# Side-chain replacements in a minibinder against a HEAT repeat protein

The target was a HEAT repeat domain-containing protein from Xanthomonadales, possibly a single domain of it: MSLPTVDELVALYSQVKGGDVGQAEHRLFQQHGLEPLIPLLASAYLLIRRGSGRARILFWLPRYARVRQDVVSLALSALSDRSYIVREYACSILAYSLRPDVIPQLTSLQVHPDPKTRAAAAAAIDAISSKNHHYFVDRKHSGSTFWSVNRGDVPGRSF

The starting design was a minibinder of 82 residues: MYTNEEIRHEFPQLIFELLDIFEDRDDEAGEDAAHKLMRAVDGSPPDEENNEKIRKELKKIVKKVEKQGISIDDKVLELLER

Structure prediction before any mutation:
Amino acid sequence: MSLPTVDELVALYSQVKGGDVGQAEHRLFQQHGLEPLIPLLASAYLLIRRGSGRARILFWLPRYARVRQDVVSLALSALSDRSYIVREYACSILAYSLRPDVIPQLTSLQVHPDPKTRAAAAAAIDAISSKNHHYFVDRKHSGSTFWSVNRGDVPGRSF
Amino acid sequence: MYTNEEIRHEFPQLIFELLDIFEDRDDEAGEDAAHKLMRAVDGSPPDEENNEKIRKELKKIVKKVEKQGISIDDKVLELLER
Repeated sequence: MSLPTVDELVALYSQVKGGDVGQAEHRLFQQHGLEPLIPLLASAYLLIRRGSGRARILFWLPRYARVRQDVVSLALSALSDRSYIVREYACSILAYSLRPDVIPQLTSLQVHPDPKTRAAAAAAIDAISSKNHHYFVDRKHSGSTFWSVNRGDVPGRSF
Repeated sequence: MYTNEEIRHEFPQLIFELLDIFEDRDDEAGEDAAHKLMRAVDGSPPDEENNEKIRKELKKIVKKVEKQGISIDDKVLELLER
């Protein structure tokens, strides 16, 4: 059973009907699993012109942010994406990574002209500095909002 | 027939459909609304109360899109009724 080519992934994520994209994506993940596809998805990201297609790729990747350098590297490059939604998903991956060494690039993003992008960068820095990925979504530290990416991500606890 | 987790799993598919529509039409306000709803999916437990809140907001956005004469895939609309 062979993996898809990068061009096949680009065609998948470039489809106009979102329902067709979602179903094709689901079949692909069932057939191969997500992790073997990650290098190909990272390459396809670079070629997809639609912001929504690029966002779909990043949406799945936070779960690998603590175990795969190529996921962190893609998120870092996506901080400069033209879509604020893609930039926010990039920040979410970096926030979940809890890696202090990405803070300089997030700090550079805090002067971005888009206020939503500045807020996402600040939230990611807060999550990393606090060693609590939930702070990316629970930006007021209320304790009532949480972000469950992997099994065991319970509110108010680390892994 | 469907657990709350199974229902929650389908919301991103619908939200990405809306993002595709709004991106194609250069509708920034629509993109903002859909994206805020994706954040609600990430930031709330997949229980009945939160799923119904998300479903209600999705239905509002879908109705506005349909009133503009934009067709949404029936497979995606069926997800709202689960």

The site was largely helical. On the target, V16 to Q23 formed one edge, beside a basic patch containing R50, S52 and R56. Beyond these lay a nonpolar and aromatic surface of F59, Y84, I85 and Y89, bordered by E88, and an outer rim including V137, R139 and F146. The binder's first helix faced the edge, the basic patch and F59, while its second helix ran across the aromatic surface toward the rim.

All structures and changes in binding came from calculation, not experiment. Each step made one replacement in the best design so far, and only improvements were carried forward.

## The first helix and the rim loop

The first step, F16Y, added a hydroxyl to a binder ring that rested against target A55, R56, F59 and Y89. It was predicted to diminish binding greatly, and the complex could no longer be modelled reliably. The pocket probably offered neither room nor a hydrogen-bond partner for the hydroxyl, so F16 stayed.

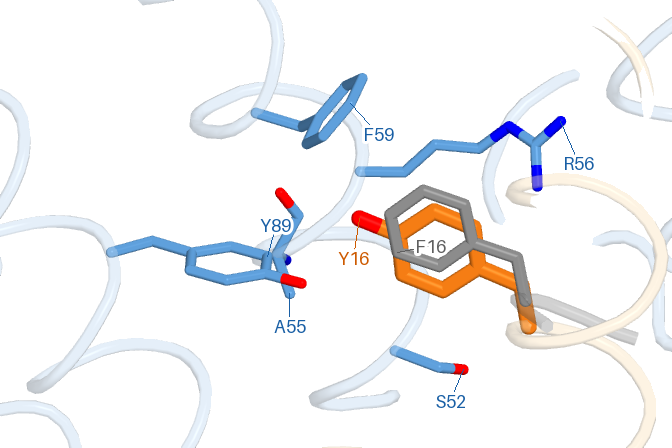
Binder replacement F16Y is shown with the old side chain in gray, the new one in orange, and target S52, A55, R56, F59 and Y89 in blue. Each close-up shows one of several predicted models, with close polar atoms joined by dashes; the text goes by what most predictions agree on, which may be fewer bonds.

P45D replaced a binder loop proline that lay against target F146. The variant underperformed the starting design in silico. Aspartate still touched F146, but hydrogen bonds from binder E17 and K75 to the target's edge disappeared, while binder Q13 gained one to target R56. Proline may have held the loop in a useful shape, and it was retained.

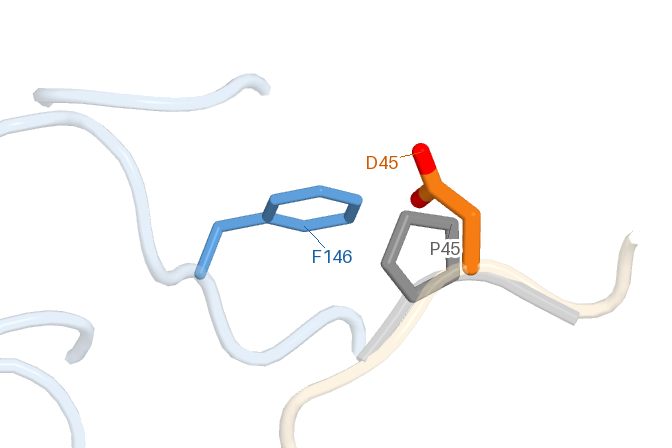
Binder replacement P45D is shown beside target F146.

D20A removed a binder carboxylate that formed salt bridges with target R50 and R56 and a hydrogen bond with S52; the residue's backbone also bonded to R50. Predicted affinity was much higher, and this became the best design so far. Alanine nestled against target V16 and R50. Binder E17 settled onto target V16 and K17, and the backbone of binder S71 bonded to K17, although a few contacts elsewhere lapsed. A likely explanation is that stripping water from the aspartate cost more than its salt bridges repaid, whereas a methyl group fitted cheaply and favored the helix.

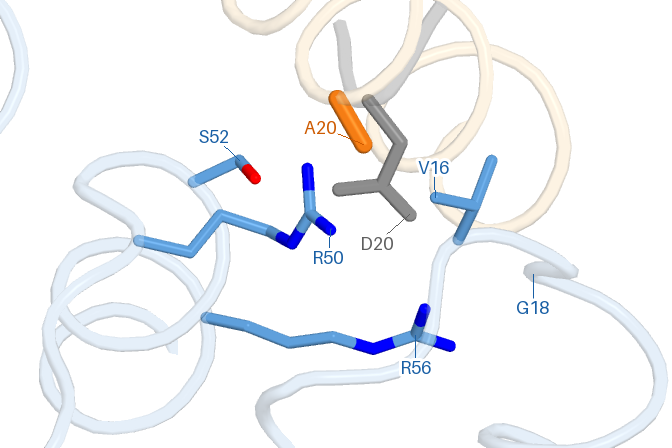
Binder replacement D20A is shown among target V16, G18, R50, S52 and R56.

## The aromatic surface and the basic patch

With A20 in place, D32W exchanged a second-helix aspartate, hydrogen-bonded to target Y84, for tryptophan. The calculation strongly disfavored it and gave no dependable binding arrangement. The lost bond, the bulk of the indole, or both could have been responsible.

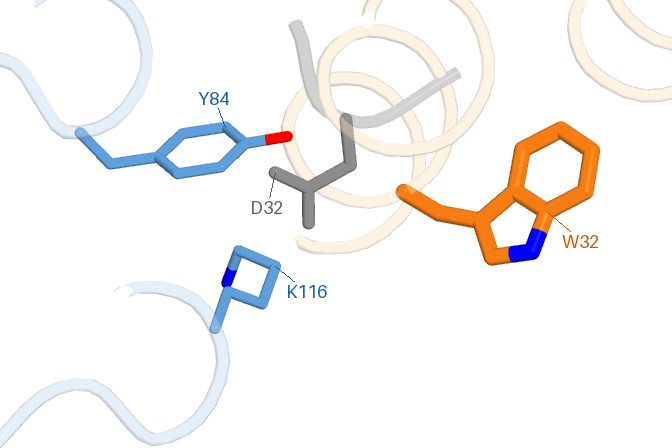
Binder replacement D32W is shown with target Y84 and K116.

I21L altered the branching of a first-helix residue that only grazed target V16. The result was inferior by the score. Leucine made fuller contact with V16, but binder E17 lost its own contact there, and binder D73 lost a hydrogen bond to the backbone of target D20. The leucine may have gained its packing at a neighbor's expense.

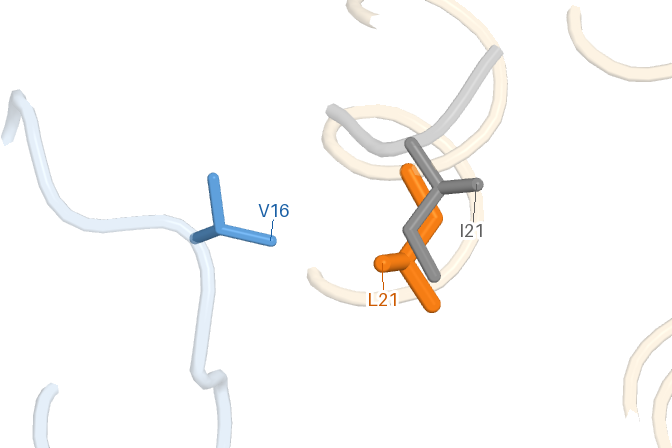
Binder replacement I21L is shown next to target V16.

A20S added a hydroxyl to the binder methyl group lying against target V16 and R50. Predicted affinity was lower. Serine restored the hydrogen bonds to target R50 and S52 seen with aspartate, but gave up the V16 contact, and the bond from binder S71 to target K17 vanished. This suggested that nonpolar packing was worth more here than hydrogen bonding.

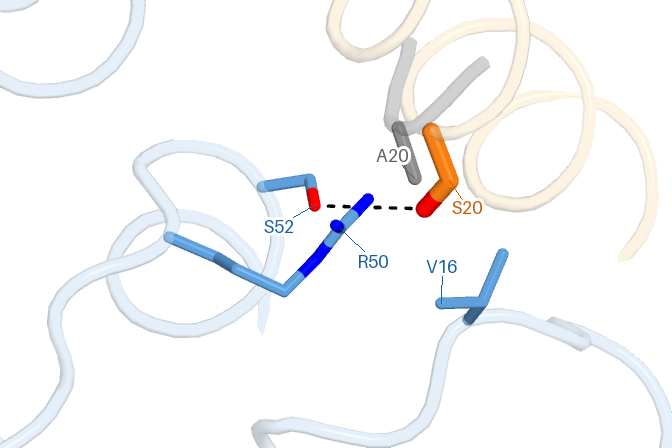
Binder replacement A20S is shown with target V16, R50 and S52.

E23K reversed the charge of a first-helix glutamate that leaned on target R50 and G51 and hydrogen-bonded to the G51 and S52 backbone and the S52 hydroxyl. It underperformed badly in silico, leaving no trustworthy model of the complex. A lysine side chain cannot accept hydrogen bonds from backbone amides, and its charge was probably unwelcome beside the target's arginines.

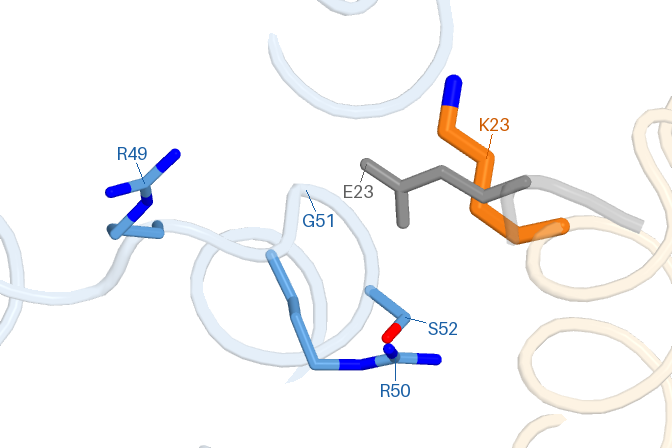
Binder replacement E23K is shown against target R49, R50, G51 and S52.

On the second helix, H35N replaced a histidine that touched target Y84, I85 and Y89 and hydrogen-bonded to E88. Predicted affinity was essentially unchanged, so H35 remained. Asparagine kept the I85 contact and the E88 bond and added a bond to Y89, which may have offset the lost ring packing.

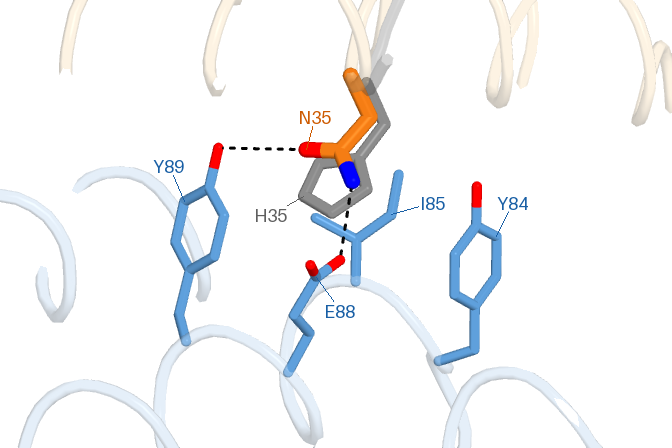
Binder replacement H35N is shown among target Y84, I85, E88 and Y89.

## The outer rim and the basic patch

G43V put a side chain on a second-helix glycine that lay just within reach of target V137, T145 and F146. The calculation rated it level with the best design so far, and it was not kept. Valine met V137 and T145, while in the binder's loop P45 left target F146 and P46 reached target F159. The gains and losses apparently cancelled.

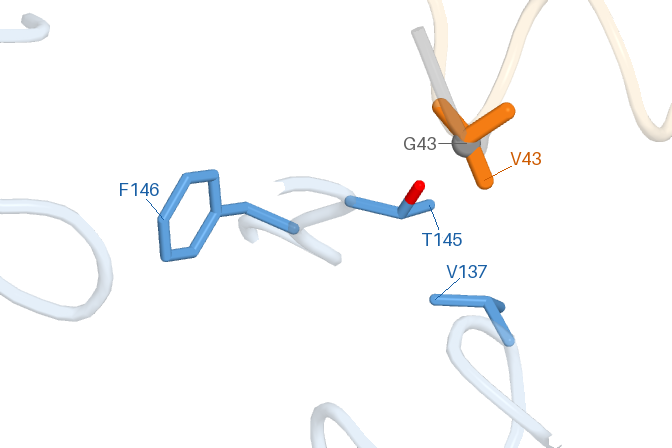
Binder replacement G43V is shown facing target V137, T145 and F146.

E23D shortened the binder glutamate that engaged target R50, G51 and S52, while preserving its charge. The two designs were comparable by the score, and E23 stayed. Aspartate no longer bonded to G51 but still held both the backbone and hydroxyl of S52. A carboxylate at this spot seemed to matter more than its exact reach.

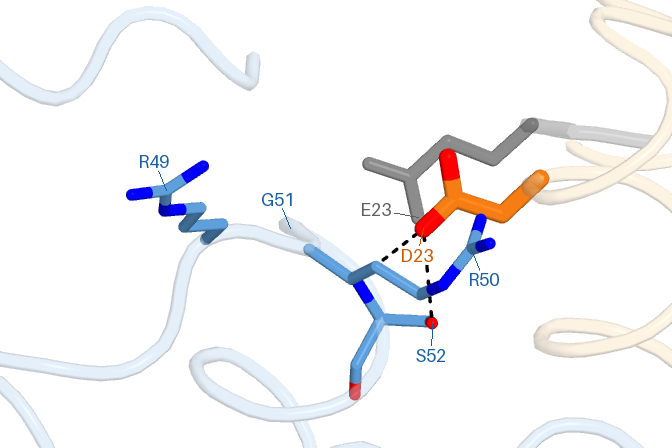
Binder replacement E23D is shown with target R49, R50, G51 and S52.

G43A added only a methyl group to the binder glycine near target V137, T145 and F146. It was predicted to leave binding much as it was and was set aside. Alanine touched V137 with no other changes in contacts, suggesting that a little nonpolar packing at the rim was not enough to help.

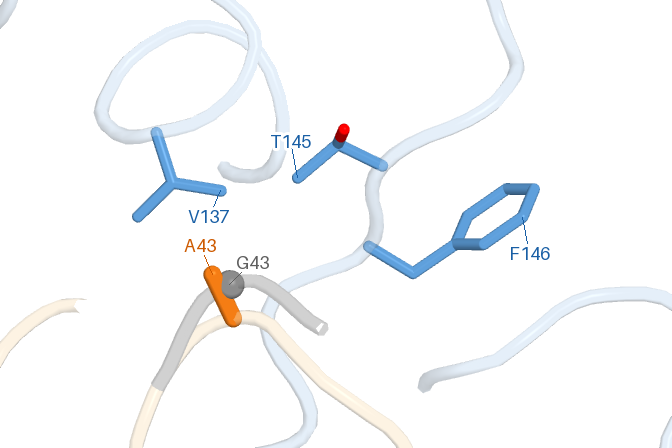
Binder replacement G43A is shown near target V137, T145 and F146.

A20G deleted the binder methyl group that sat against target V16 and R50. The calculation disfavored it. Glycine made a backbone hydrogen bond to R50 but lost the packing, and binder E17 came away from target V16 and K17. An unfilled space and a more flexible helix were both plausible causes.

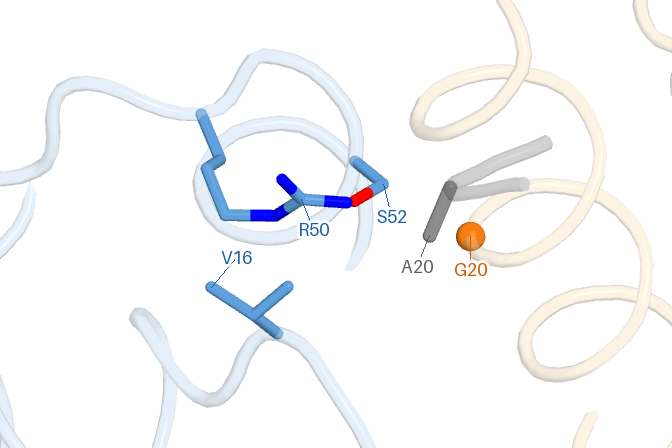
Binder replacement A20G is shown beside target V16, R50 and S52.

E23Y placed an aromatic ring where the binder's carboxylate had bonded to target G51 and S52. Predicted affinity was far lower, and the binder could not be placed with any certainty. Together with the lysine and aspartate results, this implied a need for a compact, negatively charged hydrogen-bond acceptor.

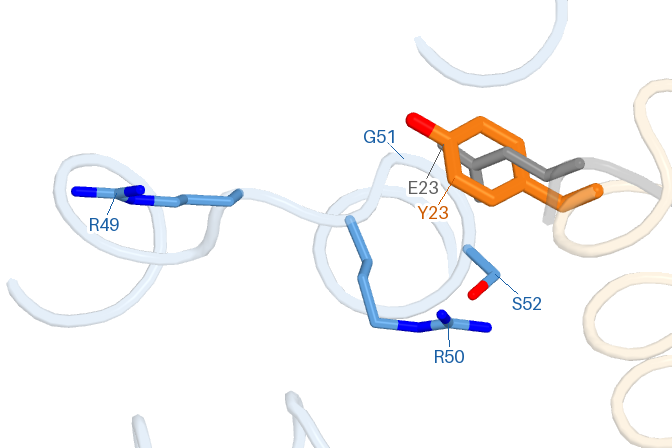
Binder replacement E23Y is shown alongside target R49, R50, G51 and S52.

A20L enlarged the nonpolar binder side chain touching target V16 and R50. The variant was markedly inferior by the score. The binder shifted on the target, leucine lay against target S52 and R56 instead, and binder E17 abandoned target V16, K17 and G18 for a salt bridge with R56. Leucine was probably too large for the space. Of the residues tried here, only alanine appeared to supply packing without polarity or excess bulk.

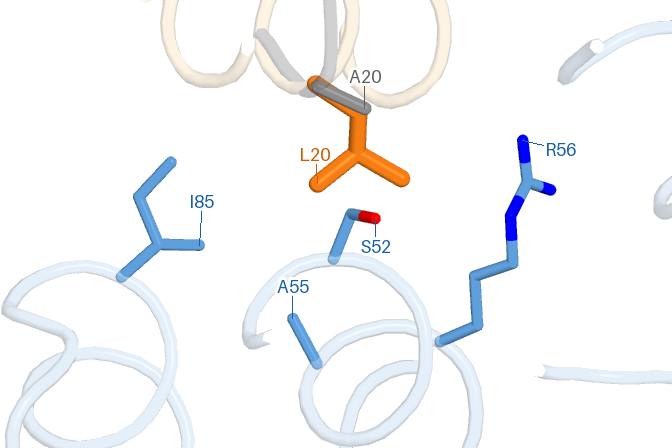
Binder replacement A20L is shown with target S52, A55, R56 and I85, with the old binder superimposed on the new pose.

G43R introduced a long, positively charged side chain at the binder glycine bordering target V137, T145 and F146. It was predicted to boost binding and was carried forward. Arginine lay against V137 but also close to the like charge of target R139. Meanwhile, binder R39 was no longer near R139, and binder P45 lost its contact with target F146. These contacts did not readily explain the gain, since valine and alanine had also reached V137 without benefit, and one like-charge pairing had replaced another.

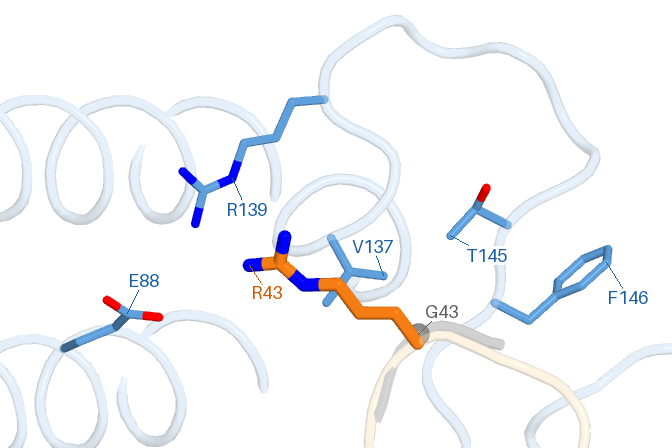
Binder replacement G43R is shown among target E88, V137, R139, T145 and F146.

## The interface as a whole

The best design overall carried D20A and G43R: MYTNEEIRHEFPQLIFELLAIFEDRDDEAGEDAAHKLMRAVDRSPPDEENNEKIRKELKKIVKKVEKQGISIDDKVLELLER

It far outperformed the starting design in silico, and its interface was modelled with confidence.

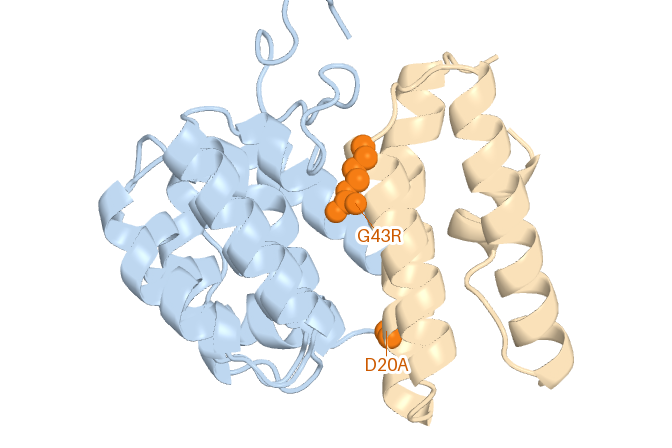
The whole final complex is shown with the target in pale blue, the binder in pale orange, and the side chains that differ from the start as orange spheres.

On the binder's first helix, the predictions favored phenylalanine at position 16 against target A55, R56 and F59, alanine at 20 against target V16, and a carboxylate of either length at 23 to bond with target S52. Isoleucine was preferred to leucine at 21. On the second helix, they favored aspartate at 32 facing target Y84, accepted histidine or asparagine at 35 as a partner for target E88, and preferred arginine at 43 for reasons that remained unclear. Salt bridges from binder D24, R39 and K75 to target R50, E88 and D20, respectively, also featured in the final model but were not tested.

The predictions argued against a hydroxyl on the binder's ring at 16, a polar, bulky or absent side chain at 20, lysine or tyrosine at 23, tryptophan at 32, and aspartate in place of the loop proline at 45. Around the target's basic patch, they favored an acid where it could meet the backbone at S52, but a small nonpolar group one helical turn away, even though an acid there could form salt bridges.